The starting design was a 66-residue minibinder that laid two helices against a largely acidic surface of its target, Immunity protein 22 from Bacillales. All structures and binding outcomes described here were computed, and none was measured.

Target sequence: MENPGVMSLWRGNFRTKQSLKEYVEINFDKIGDRIQSKFMRDFNIDFIDYNQDLLESTLIENSTTSLTNLLNGSSYEAEILSQFVEHYREELPETYDSIIRLYDFGYDGEIDEVKFKSGNLIYMGSVVYEEWDE

Starting binder sequence: MSMLEMLAQMEKDPKALVKELHRRNREEQRAKGGPQPEQVAEFRAFLRALITPFDRMMHRLYQLAQ

In silico complex, binder last:
Amino acid sequence: MENPGVMSLWRGNFRTKQSLKEYVEINFDKIGDRIQSKFMRDFNIDFIDYNQDLLESTLIENSTTSLTNLLNGSSYEAEILSQFVEHYREELPETYDSIIRLYDFGYDGEIDEVKFKSGNLIYMGSVVYEEWDE
Amino acid sequence: MSMLEMLAQMEKDPKALVKELHRRNREEQRAKGGPQPEQVAEFRAFLRALITPFDRMMHRLYQLAQ
């Protein structure tokens, strides 16, 4: 759900930058209707509930267990890293090569993980990255 | 505001209109004690009805520019 100052995080394995790009991109059909990304379909997210301009996806060259390495270079890195390290610790139990960050969005779905033939994507939670007074 | 007026606002500044509609929806949900499932569905249908004609119009303009 659209939520200013809240971001949602996923970790996963995609193997290549192209696979990750294709997973999160939205397309349009021949009459101009939006074709939801596979990411949105897998987590039951509607295109009207988030801003695609605020989705950041990163695949790192070498997979890692380190949240610091996975979140390096993220928007609001200092704010989000500390909160996720507090919840998950610095080292994850397995290696991951990819991060999806979606800003101004609080994921409230029931799907926590999806599995692919050669990878997976796991929801890690949502945190406040910027205090928002309306 | 009518649907036609909203479509005209979409042409002028689509991101600003959508942001304002989300803000109004959050205020309404807050006044009712949080998100209500049926109102969330109505808001999604409303936004889809606003955005879809705009997306189709932009697609036709792109085709004409080819």
């Amino acid at each position: 759900m659209e939520n200013p100052g809240v971001m949602s995080l996923w970790r996963g394995n995609f193997r290549t930058k192209q696979s990750l790009k294709e997973y999160v991109e939205i397309n349009f059909d021949k009459i101009g209707d939006r074709i939801q990304s596979k990411f949105m379909r897998d987590f039951n997210i509607d295109f009207i509930d988030y801003n695609q301009d605020l989705l950041e996806s990163t695949l790192i060259e070498n997979s890692t267990t380190s949240l610091t390495n996975l979140l390096n270079g993220s928007s609001y890195e200092a704010e989000i890293l500390s909160q996720f390290v507090e919840h998950y610790r610095e080292e994850l139990p397995e290696t991951y090569d990819s991060i999806i960050r979606l800003y101004d969005f609080g994921y409230d779905g029931e799907i926590d993980e999806v599995k692919f033939k050669s990878g997976n994507l796991i929801y890690m939670g949502s945190v406040v990255y910027e205090e928002w007074d309306e | 505001m009518s649907m036609l007026e909203m479509l005209a606002q979409m042409e002028k500044d689509p991101k600003a209109l959508v942001k304002e509609l989300h803000r109004r929806n959050r205020e309404e949900q807050r006044a009712k004690g949080g998100p209500q499932p049926e109102q969330v569905a109505e808001f999604r249908a409303f936004l889809r009805a606003l955005i879809t004609p705009f997306d189709r119009m932009m697609h036709r303009l792109y085709q004409l520019a080819q």

On binder helix 1, K15, R26 and R30 formed salt bridges with target carboxylates, and H22 hydrogen-bonded to the target backbone. Helix 2 set L47 and I51 against the target's hydrophobic I48 and F47, while its R44, R48 and R56 paired with target aspartates. Binder D55 met the oppositely charged target R34, and binder H59 lay along target K30, I31 and G32. This design served as the current lead at the outset.

The helix 2 mutant L47->I with R48->L scored below the starting design. Binder L47 had rested on target I48, while binder R48 had paired with target D46 and leaned on F47. The mutant could not be placed with confidence. Either the lost charge or the shifted branch point at position 47 may have been responsible.

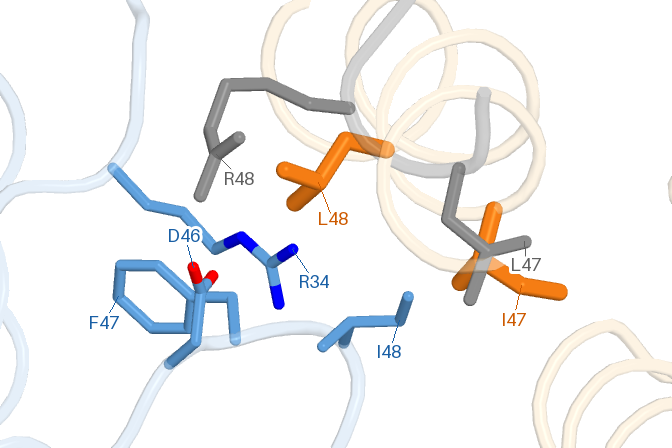
Binder mutations L47->I and R48->L near target R34, D46, F47 and I48, with old side chains in gray, new ones in orange and target residues in blue. These views use one predicted model apiece and draw its polar contacts as dashes; the text goes by what most predictions agree on, which may be fewer bonds.

Predicted affinity decreased when H22->N in helix 1 was combined with L47->D in helix 2. Both original residues had met target I48, the histidine through a backbone hydrogen bond and the leucine through packing, and the histidine had also touched target E2. No reliable pose emerged. Aspartate would plausibly suit a hydrophobic spot among acidic residues poorly, but its effect was not separated from that of the asparagine.

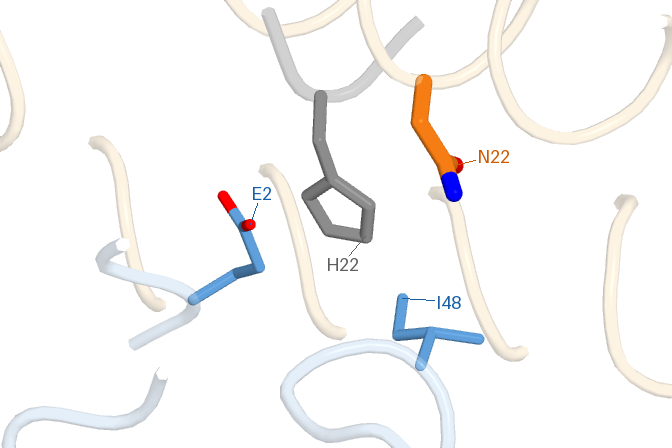
H22->N beside target E2 and I48, with the mutant laid onto the earlier design's pose.

The T52->S mutant, altered in helix 2, was predicted to bind worse than the current lead. Binder T52 had only grazed target D33, and the mutant's placement was uncertain. So marginal a contact did not explain why removing a methyl group mattered.

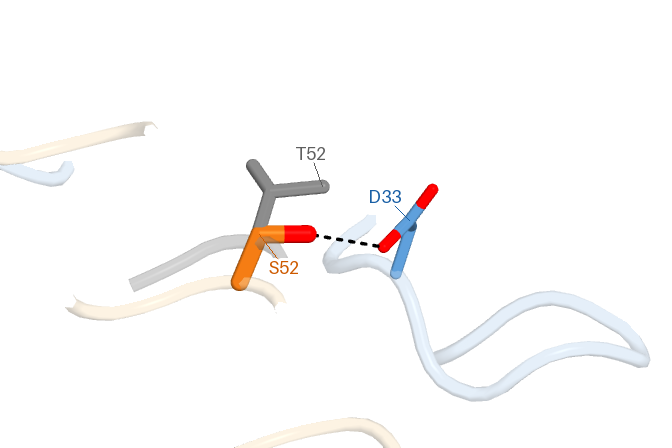
T52->S next to target D33.

R26->K in helix 1 lowered predicted affinity. Binder R26 had bridged target E2 and E134 while lying against P4, and the lysine version had no dependable pose. Because the positive charge was retained, the result suggested that this site favored arginine's longer reach or its broad guanidinium group, which can engage neighboring carboxylates together.

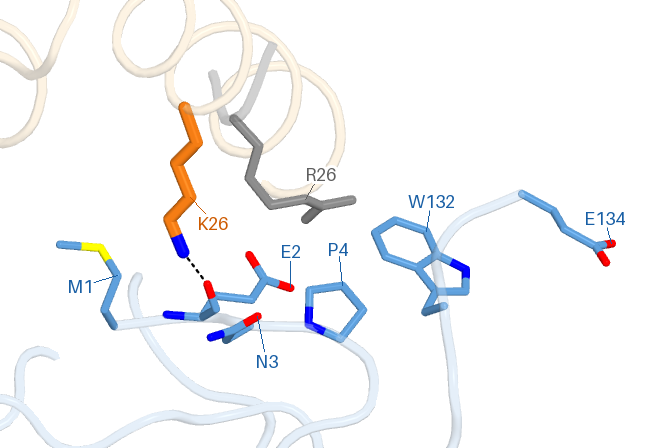
R26->K among target residues including E2, P4, W132 and E134.

With D55->H in helix 2, the design scored below the current lead. The aspartate had packed against target F28 and R34 and formed a salt bridge with the latter. The histidine's contacts could not be established, but a bulkier, mostly neutral ring would be expected to forfeit that charge pairing.

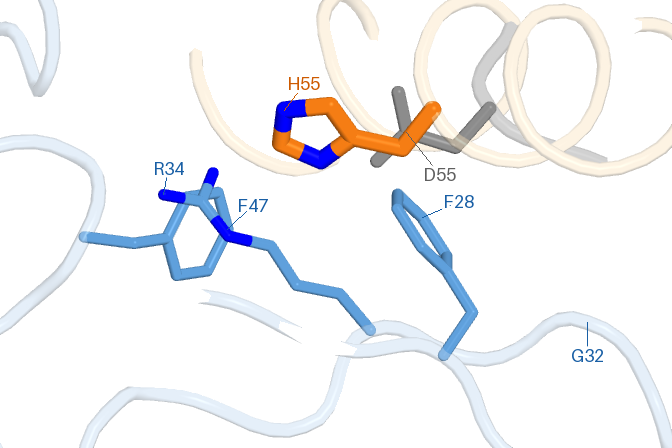
D55->H with target F28, G32, R34 and F47.

The mutation P35->A, in the loop between the binder's helices, left predicted affinity about the same. The proline had made no lasting contact with the target, which was consistent with the lack of effect, although the mutant's binding arrangement was unresolved. The alanine was not kept.

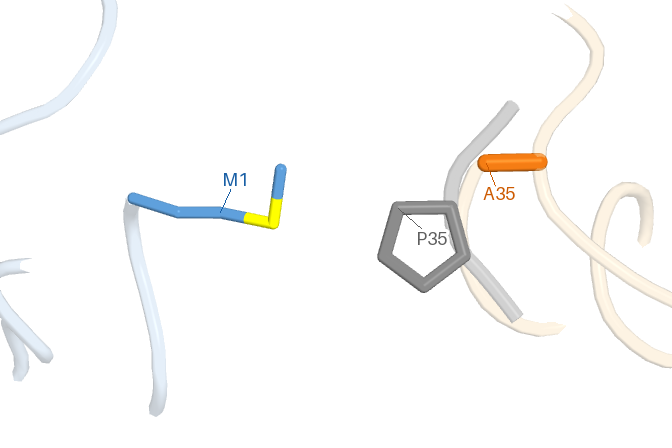
P35->A shown with target M1.

A mutant carrying H22->R and R30->E, both in helix 1, scored about level with the current lead and was not carried forward. Binder R22 reproduced the histidine's packing on target E2 and its hydrogen bond to the backbone of target I48. Binder E30 gave up the arginine's salt bridge to target E134 and found no steady partner. That bridge therefore appeared dispensable, unless a gain at position 22 had masked its loss.

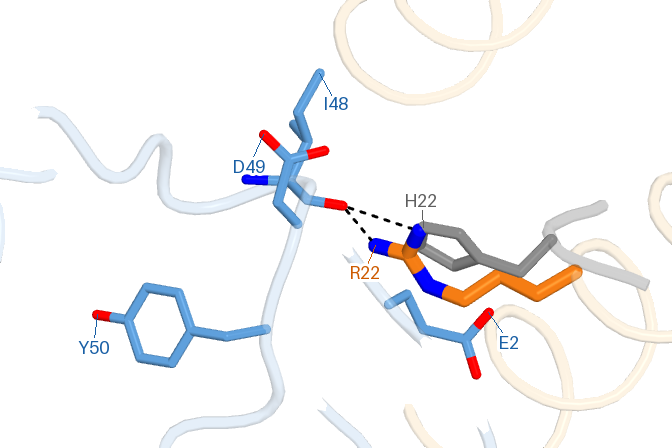
H22->R near target E2, I48, D49 and Y50.

Pairing K15->Y with R30->K in helix 1 gave a mutant predicted to bind worse. Binder K15 and R30 had formed salt bridges with target D53 and E134, respectively, and the new complex was too uncertain to interpret. The bulky, uncharged tyrosine could not have kept the first bridge, and the shorter lysine may have weakened the second, but neither mutation was tested alone.

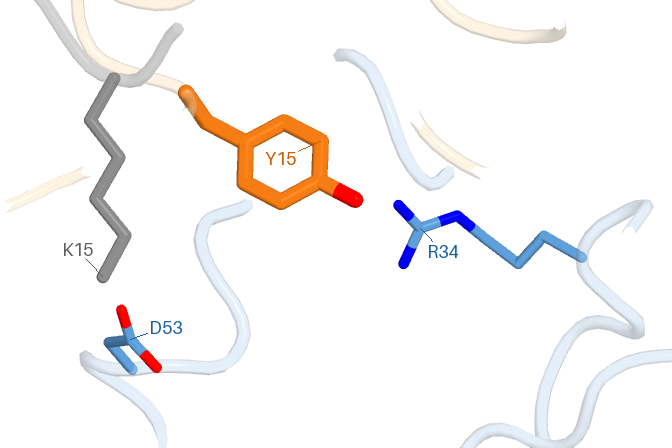
K15->Y with target R34 and D53.

With K15->H, predicted affinity hardly moved. In place of the lysine's salt bridge to target D53, the histidine hydrogen-bonded to target N51 and packed against it. Elsewhere, binder K19 came to rest on target P4 and W132, and binder R48 on target I48. These contacts may have offset the lost ion pair, suggesting that lysine was not essential here. The current lead was retained.

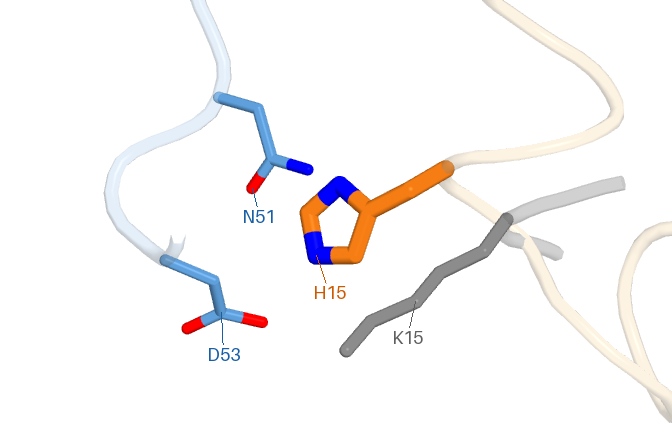
K15->H beside target N51 and D53.

The helix 1 mutant R23->H scored about the same as the current lead and was set aside. Neither side chain engaged the target steadily. Binder K15 gained packing on target D53 and binder R56 on target G32, while binder R26 lost its salt bridge to target E134, shifts that may have roughly cancelled.

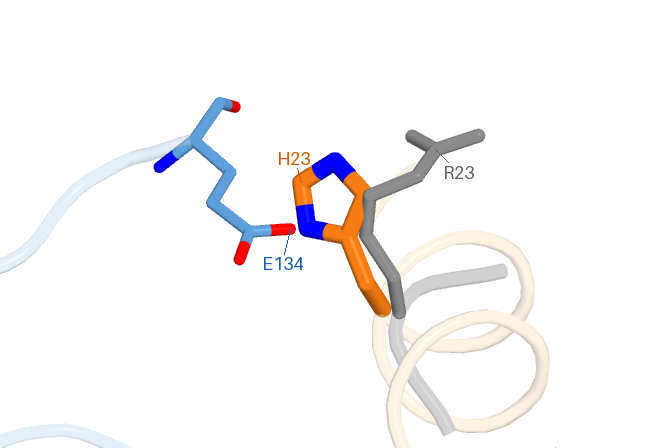
R23->H shown with target E134.

D55->T in helix 2 decreased predicted affinity. The mutation removed the carboxylate that had paired with target R34 beside F28, and the mutant could not be positioned reliably. Threonine is close to aspartate in size, so the lost charge seemed a better explanation than bulk, and one that also fitted the histidine result. Threonine's branched side chain may additionally have suited the helix poorly.

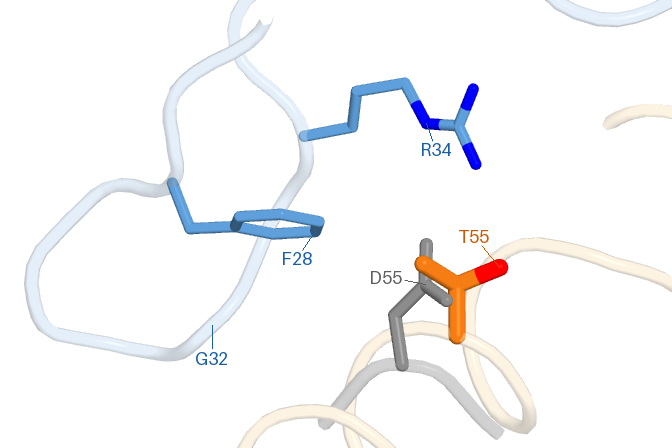
D55->T near target F28, G32 and R34.

Together, I51->L and R56->K in helix 2 made little difference to predicted binding. The leucine still sat on target F47, and the lysine kept the salt bridge to target D33, trading the arginine's packing on I31 for a hydrogen bond to its backbone and contact with G32. Binder K19 reached target W132, binder H59 exchanged its contacts with target K30 for packing on F28, and binder D55 no longer packed against target R34. Preserving hydrophobicity and charge seemed sufficient for this pair, but neither mutation was adopted.

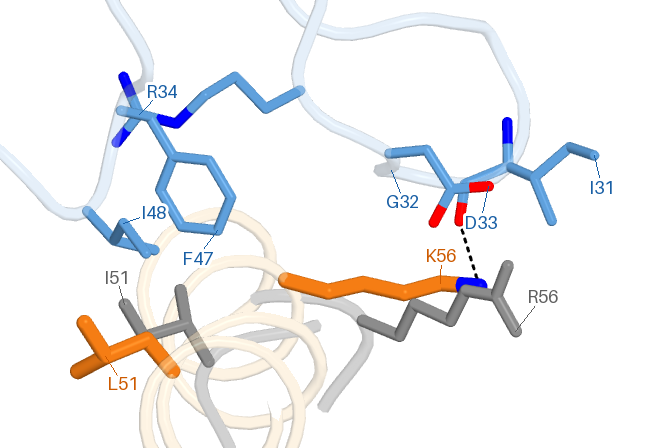
I51->L and R56->K with target I31, G32, D33, R34, F47 and I48.

Q29->I, toward the end of helix 1, scored on a par with the current lead and was not retained. The glutamine had held no persistent contact with the target, so a hydrophobic replacement had no obvious interaction to disrupt. Whether the isoleucine found a partner remained unclear because the mutant's pose was uncertain.

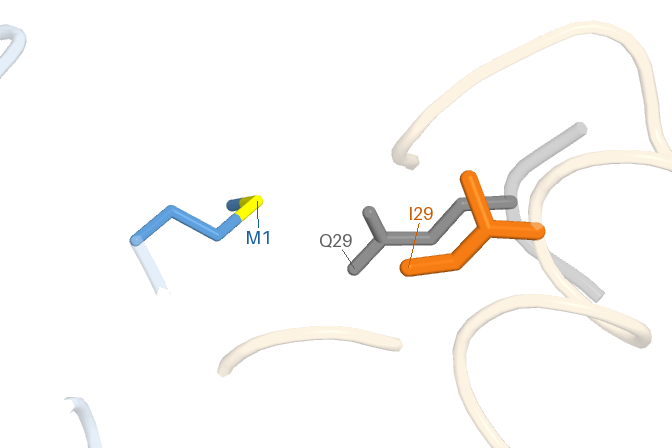
Q29->I shown with target M1.

The helix 2 mutant P53->S was predicted to bind far better and became the current lead. Neither proline nor serine made a steady contact with the target, and the interface changes appeared on the other helix. Binder K19 gained a salt bridge to target D104 and settled against W132, while binder K15 gave up its bridge to target D53 and packed against N51. Proline lacks the amide hydrogen needed for regular helical hydrogen bonding and often bends a helix. Its removal may therefore have stabilized or reshaped helix 2, allowing the two helices to meet the target more favorably.

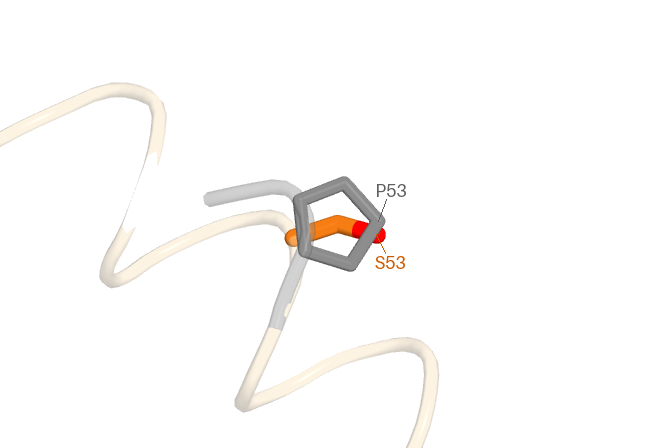
P53->S in binder helix 2, with no target residue close enough to be drawn.

On this background, D55->N combined with R56->K scored far below the current lead. Binder D55 had touched target F28 and paired with R34, while binder R56 had lain against target I31 and paired with D33. The double mutant yielded no trustworthy pose. Asparagine resembles aspartate in shape but lacks its charge, and lysine at position 56 had been tolerated alongside I51->L. Loss of the bridge to target R34 was thus a plausible cause, although this mutant did not isolate it.

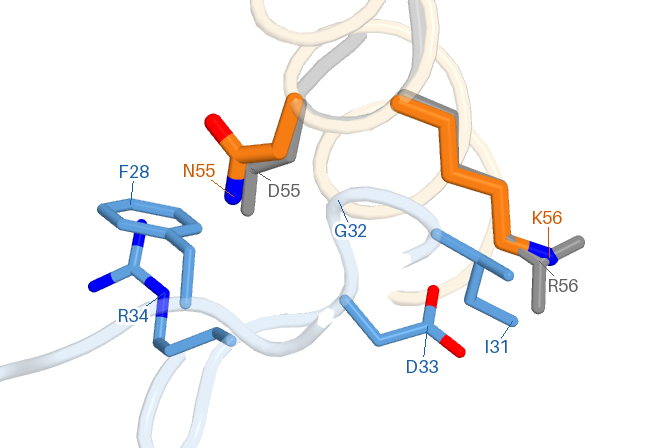
D55->N and R56->K near target F28, I31, G32, D33 and R34.

The single mutation D55->Q caused a large decrease in predicted affinity. The glutamine still rested on target F28, but the salt bridge with target R34 was gone. Farther away, binder K19 lost its bridge to target D104, and binder R48 lost its packing on target I48. Contact with the aromatic ring was apparently not enough. Taken with the histidine, threonine and asparagine mutants, the result pointed to the negative charge as the feature that mattered at position 55.

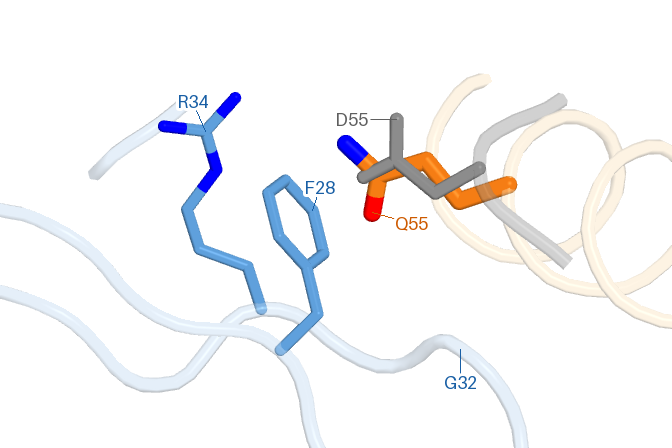
D55->Q beside target F28, G32 and R34.

When A8->K and P14->F were introduced together in helix 1, predicted affinity increased, and this mutant, which retained S53, became the current lead. Neither position was in lasting contact with the target before or after the change. Binder K15, however, regained its salt bridge to target D53 and also packed against it. Replacing the adjacent proline may have adjusted the backbone that presents K15, and the added lysine may have offered longer-range attraction to the acidic target. The two contributions could not be separated.

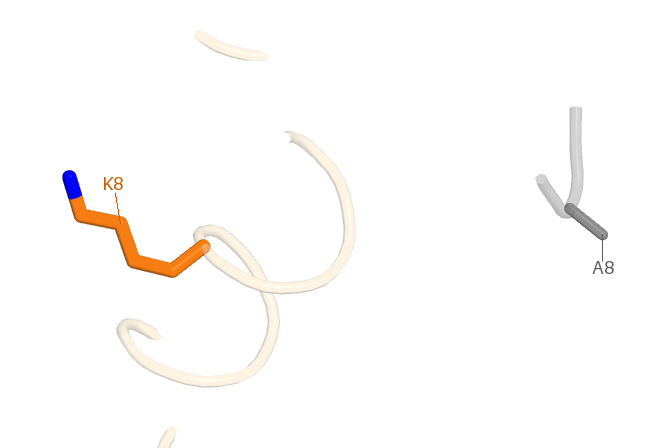
A8->K, with the old binder laid onto the new pose and no target residue close enough to be drawn.

A mutant with R23->G in helix 1 and R44->Y in helix 2 was predicted to bind far worse. In the current lead, binder R23 lay against target E134, and binder R44 bridged target D46 and D49 while touching I48. The mutant's arrangement on the target was unresolved. Tyrosine could not have supplied those ion pairs, and glycine both removes a side chain and tends to destabilize a helix, so either mutation or both may have contributed.

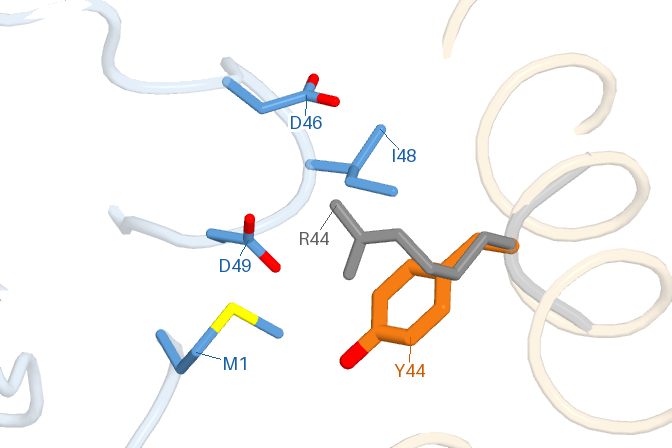
R44->Y near target M1, D46, I48 and D49, with the mutant laid onto the earlier design's pose.

The best design overall carried A8->K, P14->F and P53->S. It scored far above the starting design, and its interface was predicted with confidence. None of the three mutated side chains made a steady contact with the target.

Final binder sequence: MSMLEMLKQMEKDFKALVKELHRRNREEQRAKGGPQPEQVAEFRAFLRALITSFDRMMHRLYQLAQ

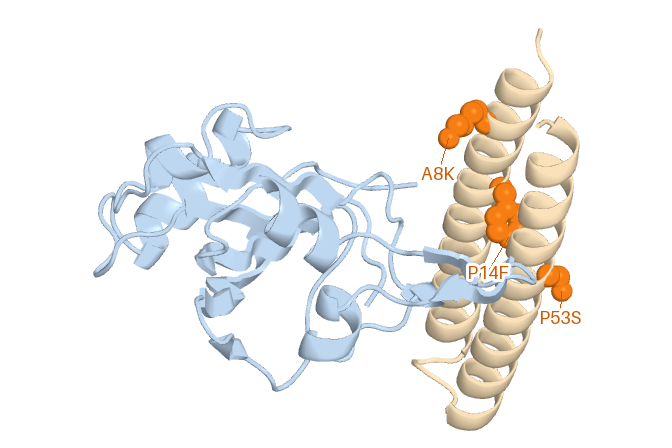
The final complex, with the target in pale blue, the binder in pale orange and the side chains that differ from the start as orange spheres.

Overall, the predictions favored a binder that covered target F47 and I48 with aliphatic side chains and met the surrounding carboxylates with positive charges. On helix 2, binder L47 and I51 supplied the hydrophobic contact, R44 and R48 engaged the target's D46 and D49 region, and R56 paired with target D33, while H59 lay along the target's K30 to G32 segment. Leucine at position 51 and lysine at 56 were tolerated together. The clearest preference was for aspartate at binder position 55, opposite target R34, since every mutant that replaced it scored lower.

On helix 1, the predictions favored arginine over lysine at position 26, next to target E2 and P4. Position 22 accepted a histidine or, in a double mutant, an arginine that hydrogen-bonded to the backbone of target I48. Position 15 accepted lysine or histidine near target N51 and D53, and both improved designs brought binder K19 onto target D104 and W132.

The changes to avoid were neutralizing binder D55, shortening R26 to lysine and, for reasons the contacts left unclear, replacing T52 with serine. Double mutants that altered binder L47 or removed the charge of R44 or R48 also fared poorly. Both gains came from mutants that kept the contact side chains and replaced a proline within a helix, although only P53->S was tested alone. The predictions thus appeared to favor presenting these charged and hydrophobic groups on helices uninterrupted by proline.